The target is ribosomal protein S8 from Theileria, possibly a single domain of it.

Target sequence: MKIYKTHYNKLNNMLYNKLNSINCIKNLKHIKLNNKKNYIIYNNQSNYLKILNKPTTYFKLNYKELIKITKKLKSGYIILSTPFGLLTNKKALIHKTGGVVLCYIK

Starting minibinder: SAEEELEALIEKLKEVAKKSYEEAFKVAVEILDRAAELVNKGEISEDTAEKVIDKVIDILESN

Modelled complex:
């Protein structure tokens, strides 16, 4: 079973805990060696998971852009960081909000 | 020594991994927690702990 390792930051920790709670990942473990060498490991349980939250690039969508993107996603969905917390695209549309795209799940 | 302790745990992991992935992951967590503790005590280097993390991952992926 493939194990993924990524660097820890506060936002990533929130994202991976959310993904674990909805059963997209499992075996979530935080490993802290020091303040700079700090990792998260997990197994993927979804058919497809792409992490889009990178330090140098954020995909920010407003509400209107989110409507358009949601029509193109078909069976997949995205998780966004919003003023209401981490939400799927469908829940973000109910709150009439956009946000920063963190990952895509199919 | 600290390195000998980690090697003993890694050998335990190899044996458990042949039987149960779930139990192997519990042993893996033990190894990772201990390696982090040993780095904090100054008994092994961060680079040594990184190699242990990678070795643990390799064992879990091989089974």
């Amino acid at each position: 079973m493939k194990i993924y390792k990524t660097h820890y930051n506060k936002l990533n920790n929130m994202l991976y805990n959310k993904l674990n709670s909805i059963n997209c990942i499992k075996n979530l473990k935080h490993i802290k060696l020091n303040n700079k060498k700090n990792y998260i490991i997990y197994n993927n349980q979804s058919n497809y998971l792409k992490i889009l939250n990178k330090p140098t690039t954020y995909f920010k969508l407003n509400y209107k852009e989110l409507i358009k993107i949601t029509k193109k996603l078909k069976s997949g969905y995205i998780i966004l960081s919003t003023p209401f917390g981490l939400l799927t695209n469908k829940k973000a549309l109910i709150h009439k909000t956009g946000g920063v795209v963190l990952c895509y799940i199919k | 020594s600290a390195e000998e302790e980690l090697e003993a745990l890694i050998e335990k992991l190899k044996e458990v991994a042949k039987k149960s992935y779930e139990e192997a992951f519990k042993v893996a967590v033990e190894i990772l927690d201990r390696a982090a503790e040993l780095v904090n005590k100054g008994e092994i280097s961060e680079d040594t702990a990184e190699k242990v993390i990678d070795k643990v991952i390799d064992i879990l992926e091989s089974n």

All structures and binding effects described here are computed, and none has been measured.

Problem: What happens when the starting binder takes F25->S in helix 2 and E50->M in helix 3?

Solution: Computed binding goes down sharply, and the candidate cannot be placed reliably on the target. F25 originally rests against the target's N27 and I41, while E50 lies against its K37 and Y39, hydrogen bonding to the latter. Losing either the ring or the acid could be responsible.

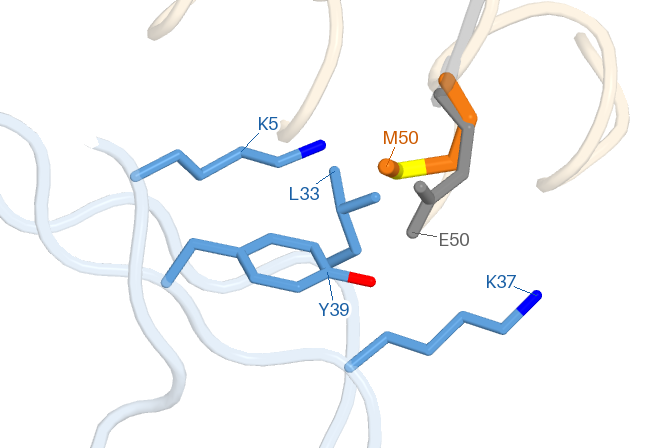
E50->M, overlaid on the earlier pose near target K37 and Y39, with the old side chain gray, the new one orange and target residues blue. The close-ups each come from a single predicted structure, whose polar contacts are dashed; the discussion ignores those that don't recur across predictions.

Problem: How does the starting binder respond to F25->I with A36->G, both in helix 2?

Solution: The drop in computed binding is large, again with no trustworthy pose. Isoleucine may not reach target N27 and I41 as the ring does. Glycine, replacing an alanine that only grazes target K32 and L33, may also loosen the helix.

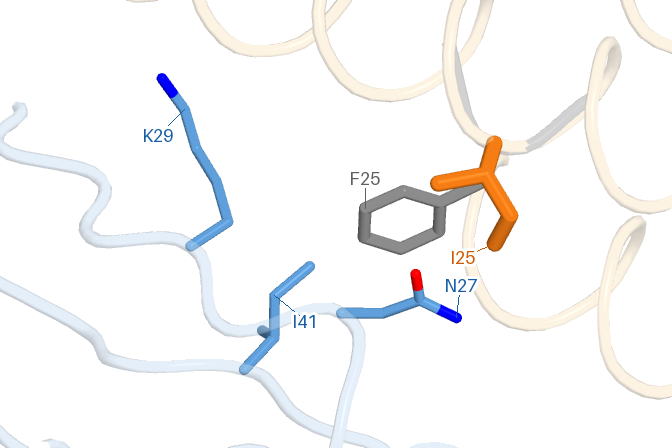
F25->I, overlaid on the earlier pose near target N27, K29 and I41.

Problem: What about a pair of tyrosines, F25->Y and, in helix 3, L60->Y?

Solution: Computed binding goes down, so the starting design remains the running best. Y25 keeps target N27 but trades I41 for I3, and Y60 adds target M1 to its contact with I3. Next door, binder E61 loses its salt bridge to target K2 and its hydrogen bond to the I3 backbone. The bulkier rings may shift the fit.

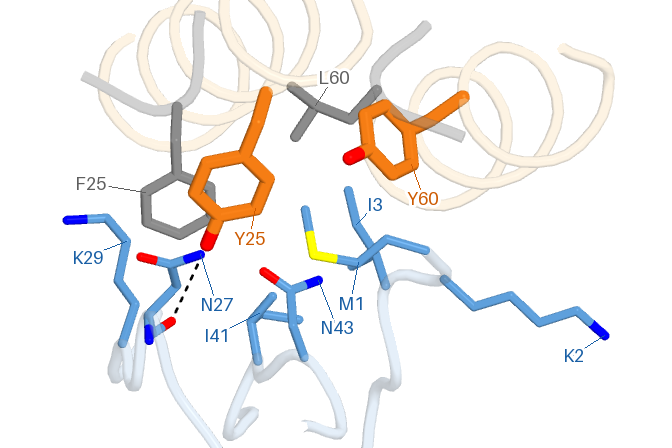
F25->Y and L60->Y near target M1, I3, N27 and I41.

Problem: Near the end of helix 3, what does E61->N do?

Solution: Computed binding goes up, and this candidate becomes the running best. Asparagine gives up the salt bridge to target K2, yet still lies against that residue and hydrogen bonds to the backbone of target I3. A short, neutral amide seems to serve this strand well without any charge pairing.

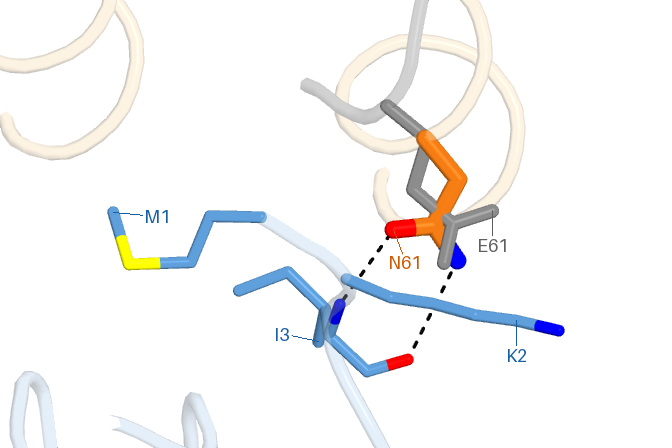
E61->N beside target K2 and I3.

Problem: With N61 in place, what follows from E50->R?

Solution: Computed binding goes down steeply. E50 forms a salt bridge with target K37 and a hydrogen bond with target Y39, whereas arginine merely brushes Y39. A positive charge is probably unwelcome so near the target's lysines.

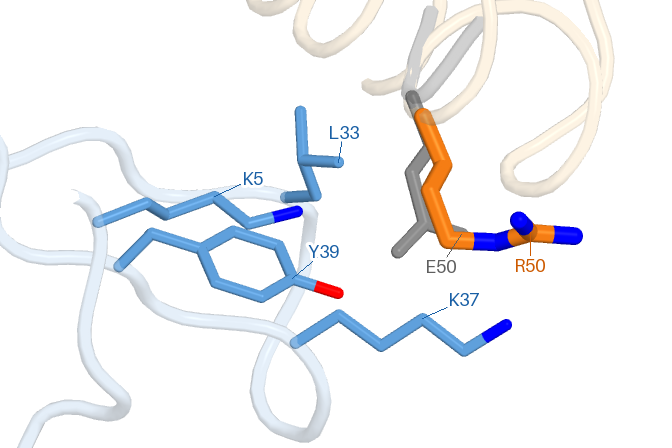
E50->R among target K5, K37 and Y39.

Problem: One turn along helix 3, how does D54->Y fare?

Solution: It sends computed binding down. Tyrosine lies against target K5, where aspartate makes a salt bridge. This suggests that the lysine is better met by an opposite charge than by a ring.

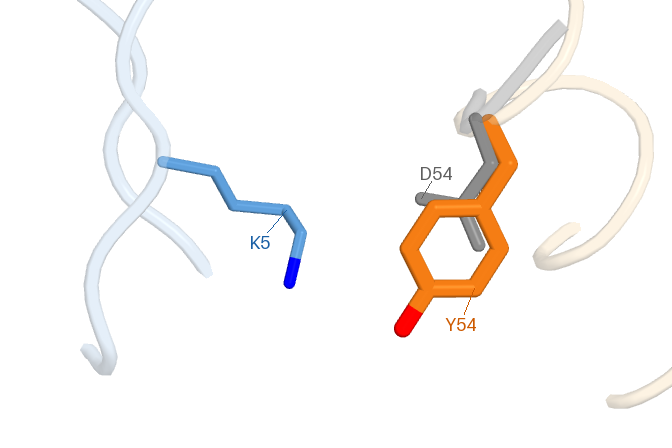
D54->Y beside target K5.

Problem: What is the effect of E50->K?

Solution: Computed binding falls a long way. Lysine only skims target K5 and Y39, losing the glutamate's bonds to K37 and Y39. Binder E46 gains a salt bridge to target K37, but this does not compensate. Together with the methionine and arginine candidates, the result points to a need for an acid at position 50.

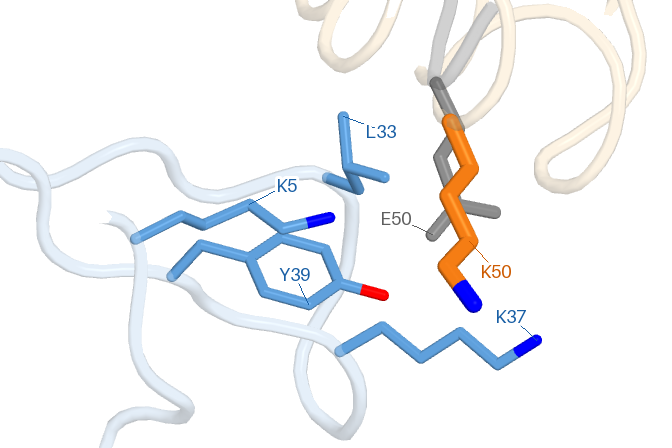
E50->K among target K5, K37 and Y39.

Problem: How do E46->L and L60->F, at opposite ends of helix 3, perform together?

Solution: Down goes computed binding. L46 still touches target L33 and K37 but leaves N34, and binder D47 loses its salt bridge to K37. F60 meets target I3 just as leucine does. Disturbing the acidic patch is a plausible cause, though the edits are not tested separately.

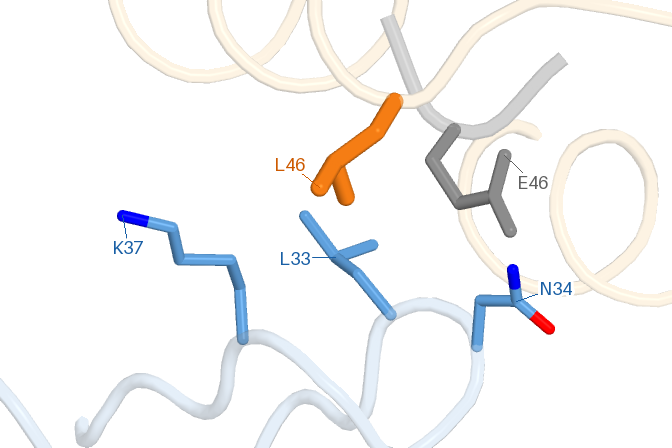
E46->L near target L33, N34 and K37.

Problem: What comes of A49->S with I53->M in the middle of helix 3?

Solution: Computed binding goes down heavily. Both original residues sit against target L33. Serine scarcely reaches it, while the longer methionine spreads across target K5, L33 and Y39. Elsewhere, binder D33 loses its salt bridge to target K29. Despite the wider contact, this nonpolar spot appears to prefer the compact original pair.

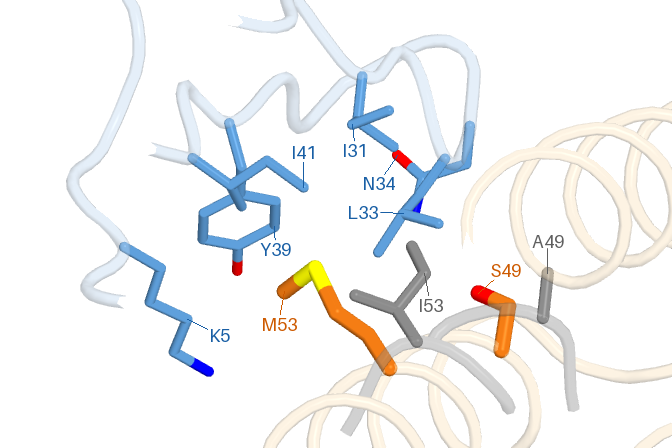
I53->M and A49->S near target K5, L33 and Y39.

Problem: In helix 2, what does A35->V change?

Solution: Computed binding goes down. Alanine has no consistent target contact, and valine only just reaches target L33. Binder E46 stops resting against target L33 and N34, though it gains a hydrogen bond to N34. Valine's branching may suit the helix poorly, but the contacts give no clear explanation.

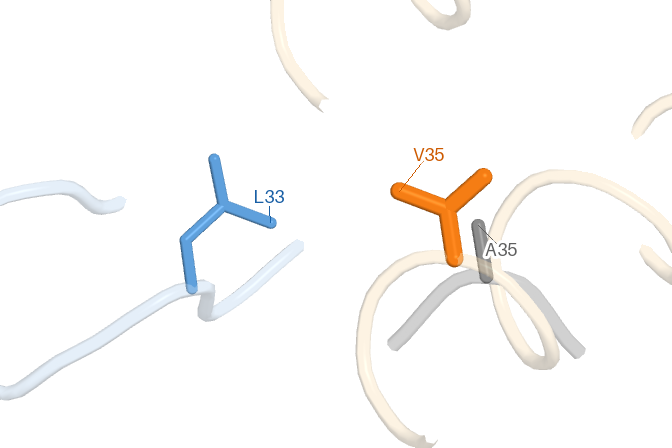
A35->V near target L33.

Problem: What if the acid at the start of helix 3 is shortened by E46->D?

Solution: Up goes computed binding, and D46 joins N61 in the running best. Glutamate lies against target L33, N34 and K37. Aspartate leaves L33, hydrogen bonds to N34 and forms a salt bridge with K37. Glutamate makes these bonds in some other models, so the shorter side chain may simply hold them more steadily.

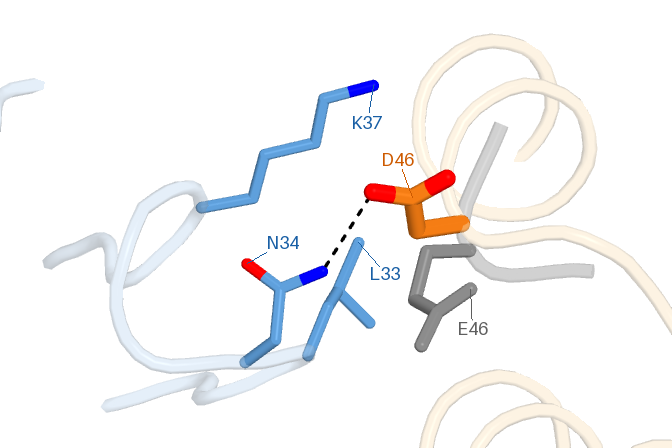
E46->D beside target L33, N34 and K37.

Problem: What does N40->H do in helix 2?

Solution: Computed binding stays about level, and the edit is not kept. Histidine hydrogen bonds to the backbone of target K32, where asparagine has no lasting contact. The new bond may be worth little more than the bonds to water it replaces.

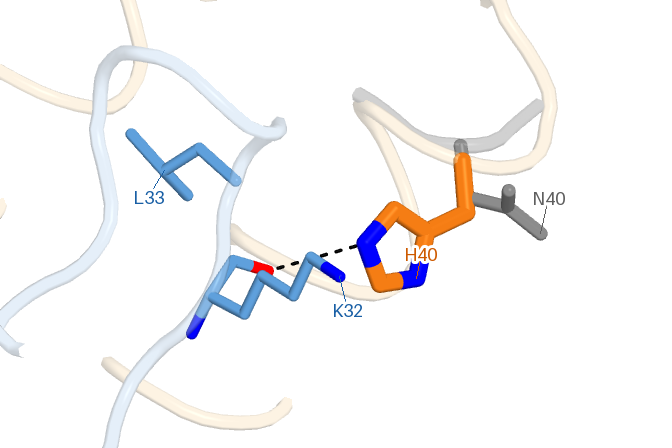
N40->H near target K32 and L33.

Problem: How does the running best respond to Y21->F with F25->W, a turn apart in helix 2?

Solution: Computed binding goes up, and both edits are carried forward. Position 21 loses its hydrogen bond to target N43 and settles against M1, I3 and N27. Tryptophan covers target N27, K29 and I41, where F25 touches I3 and N27. The rings seem to share this surface more effectively, though neither can take the credit alone.

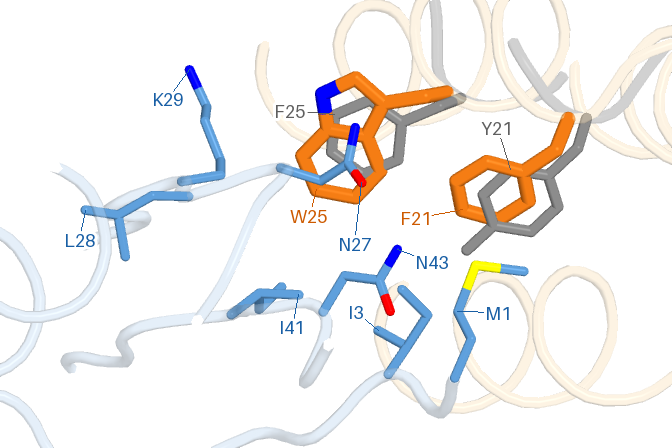
Y21->F and F25->W against target M1, I3, N27, K29 and I41.

Problem: What happens with L32->Q in helix 2 and N61->D in helix 3?

Solution: There is a large fall in computed binding. Glutamine still meets target I31, but puts a polar group against a nonpolar one, and binder A36 loses touch with I31. D61 keeps the hydrogen bond to the target's I3 backbone and restores the K2 salt bridge. Poorer packing around I31 is a likely cause, although D61 may contribute.

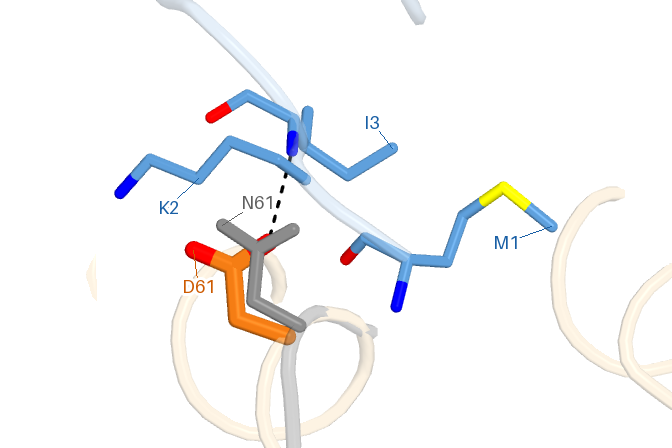
N61->D beside target K2 and I3.

Problem: What is the result of removing two acids, with D33->M in helix 2 and D47->Q in helix 3?

Solution: Computed binding hardly moves, and the running best stands. Methionine lies along target K29 in place of a salt bridge, while glutamine loses the bridge to target K37 and only grazes it. These bridges look dispensable, perhaps because methionine's packing compensates and binder D46 and E50 remain near K37.

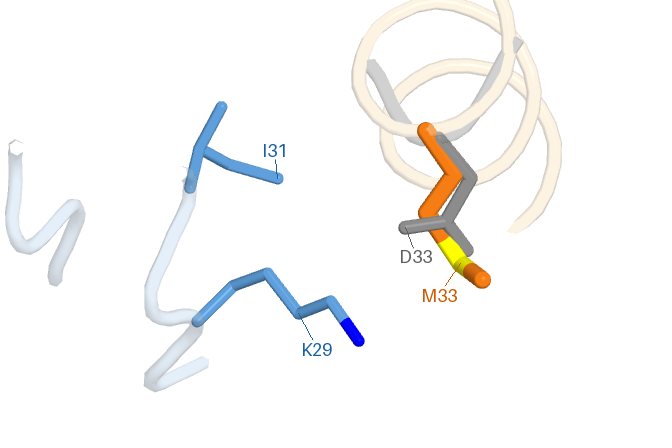
D33->M near target K29 and I31.

Problem: How does a candidate with W25->N and D54->E fare?

Solution: Its computed binding goes down by a wide margin. Asparagine abandons target N27, K29 and I41, touching only L28, and binder V29, A36 and I53 also lose contacts. E54 preserves the salt bridge to target K5. The missing ring is therefore the likelier cause, in line with the serine and isoleucine candidates.

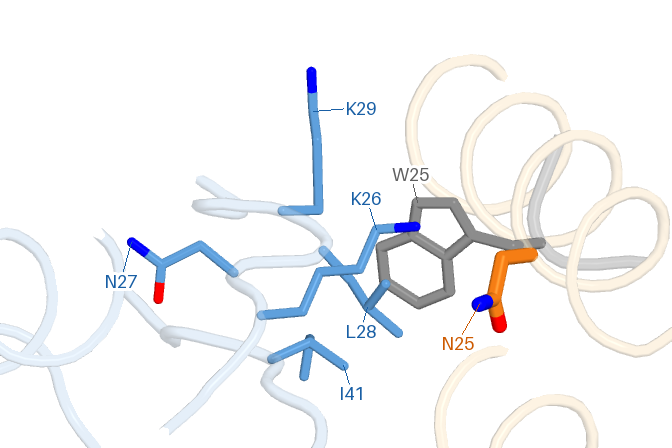
W25->N near target N27, L28, K29 and I41.

Problem: What follows from F21->K on its own?

Solution: Computed binding is essentially unchanged, and F21 stays. Lysine keeps target M1 but loses I3 and N27, while binder L60 picks up M1. A ring thus seems optional here, which hints that W25 matters more in the earlier paired edit.

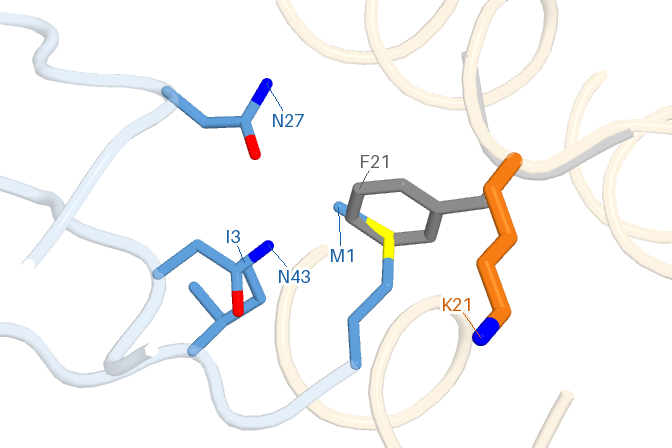
F21->K near target M1, I3 and N27.

Problem: At the next position in helix 2, what does E22->D do?

Solution: Computed binding holds steady, so the edit is set aside. Neither acid makes a consistent contact with the target, and the charge is the same.

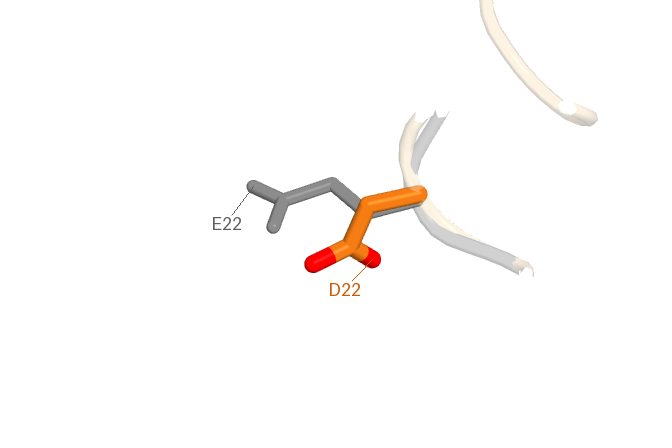
E22->D, with no target residue close enough to draw.

Problem: What is the effect of V29->N in helix 2?

Solution: It leaves computed binding much as it is, and valine is retained. Both side chains rest against the target's K29, and asparagine adds a hydrogen bond to it. Lysine offers a nonpolar stem and a charged tip, which may be why either partner serves.

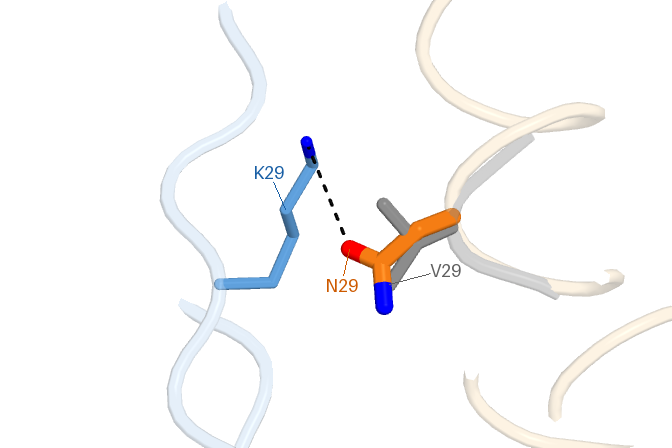
V29->N beside target K29.

The best design overall carries Y21->F, F25->W, E46->D and E61->N. Its computed binding is far above that of the starting design, and its interface is predicted with confidence.

Final minibinder: SAEEELEALIEKLKEVAKKSFEEAWKVAVEILDRAAELVNKGEISDDTAEKVIDKVIDILNSN

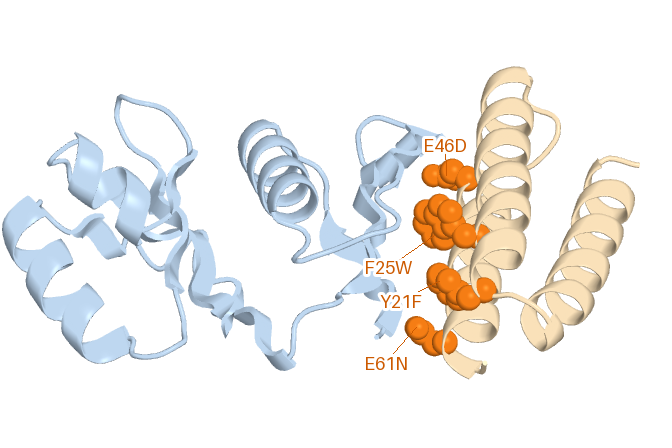
The final complex, with the target pale blue, the binder pale orange and the changed side chains as orange spheres.

The predictions favor a binder that combines close nonpolar packing with well-placed acids. Position 25 does best with a large aromatic, tryptophan here, over target N27, K29 and I41. Binder L32, A36, A49 and I53 cover target I31 and L33, while I57 and L60 meet target I3. For the polar contacts, the predictions favor E50 facing target K5, K37 and Y39, a short acid at 46 for target N34 and K37, an acid at 54 for target K5, and a neutral amide at 61 for the target's I3 backbone. Binder positions 21, 22, 29, 33, 40 and 47 tolerate the substitutions tried.

The clearest things to avoid are a positive charge at binder position 50, a tyrosine at 54 and a valine at 35. Paired edits also warn against losing the ring at 25, enlarging L60, or placing polar side chains at 32 and 49. An extra hydrogen bond or a wider contact does not by itself raise computed binding.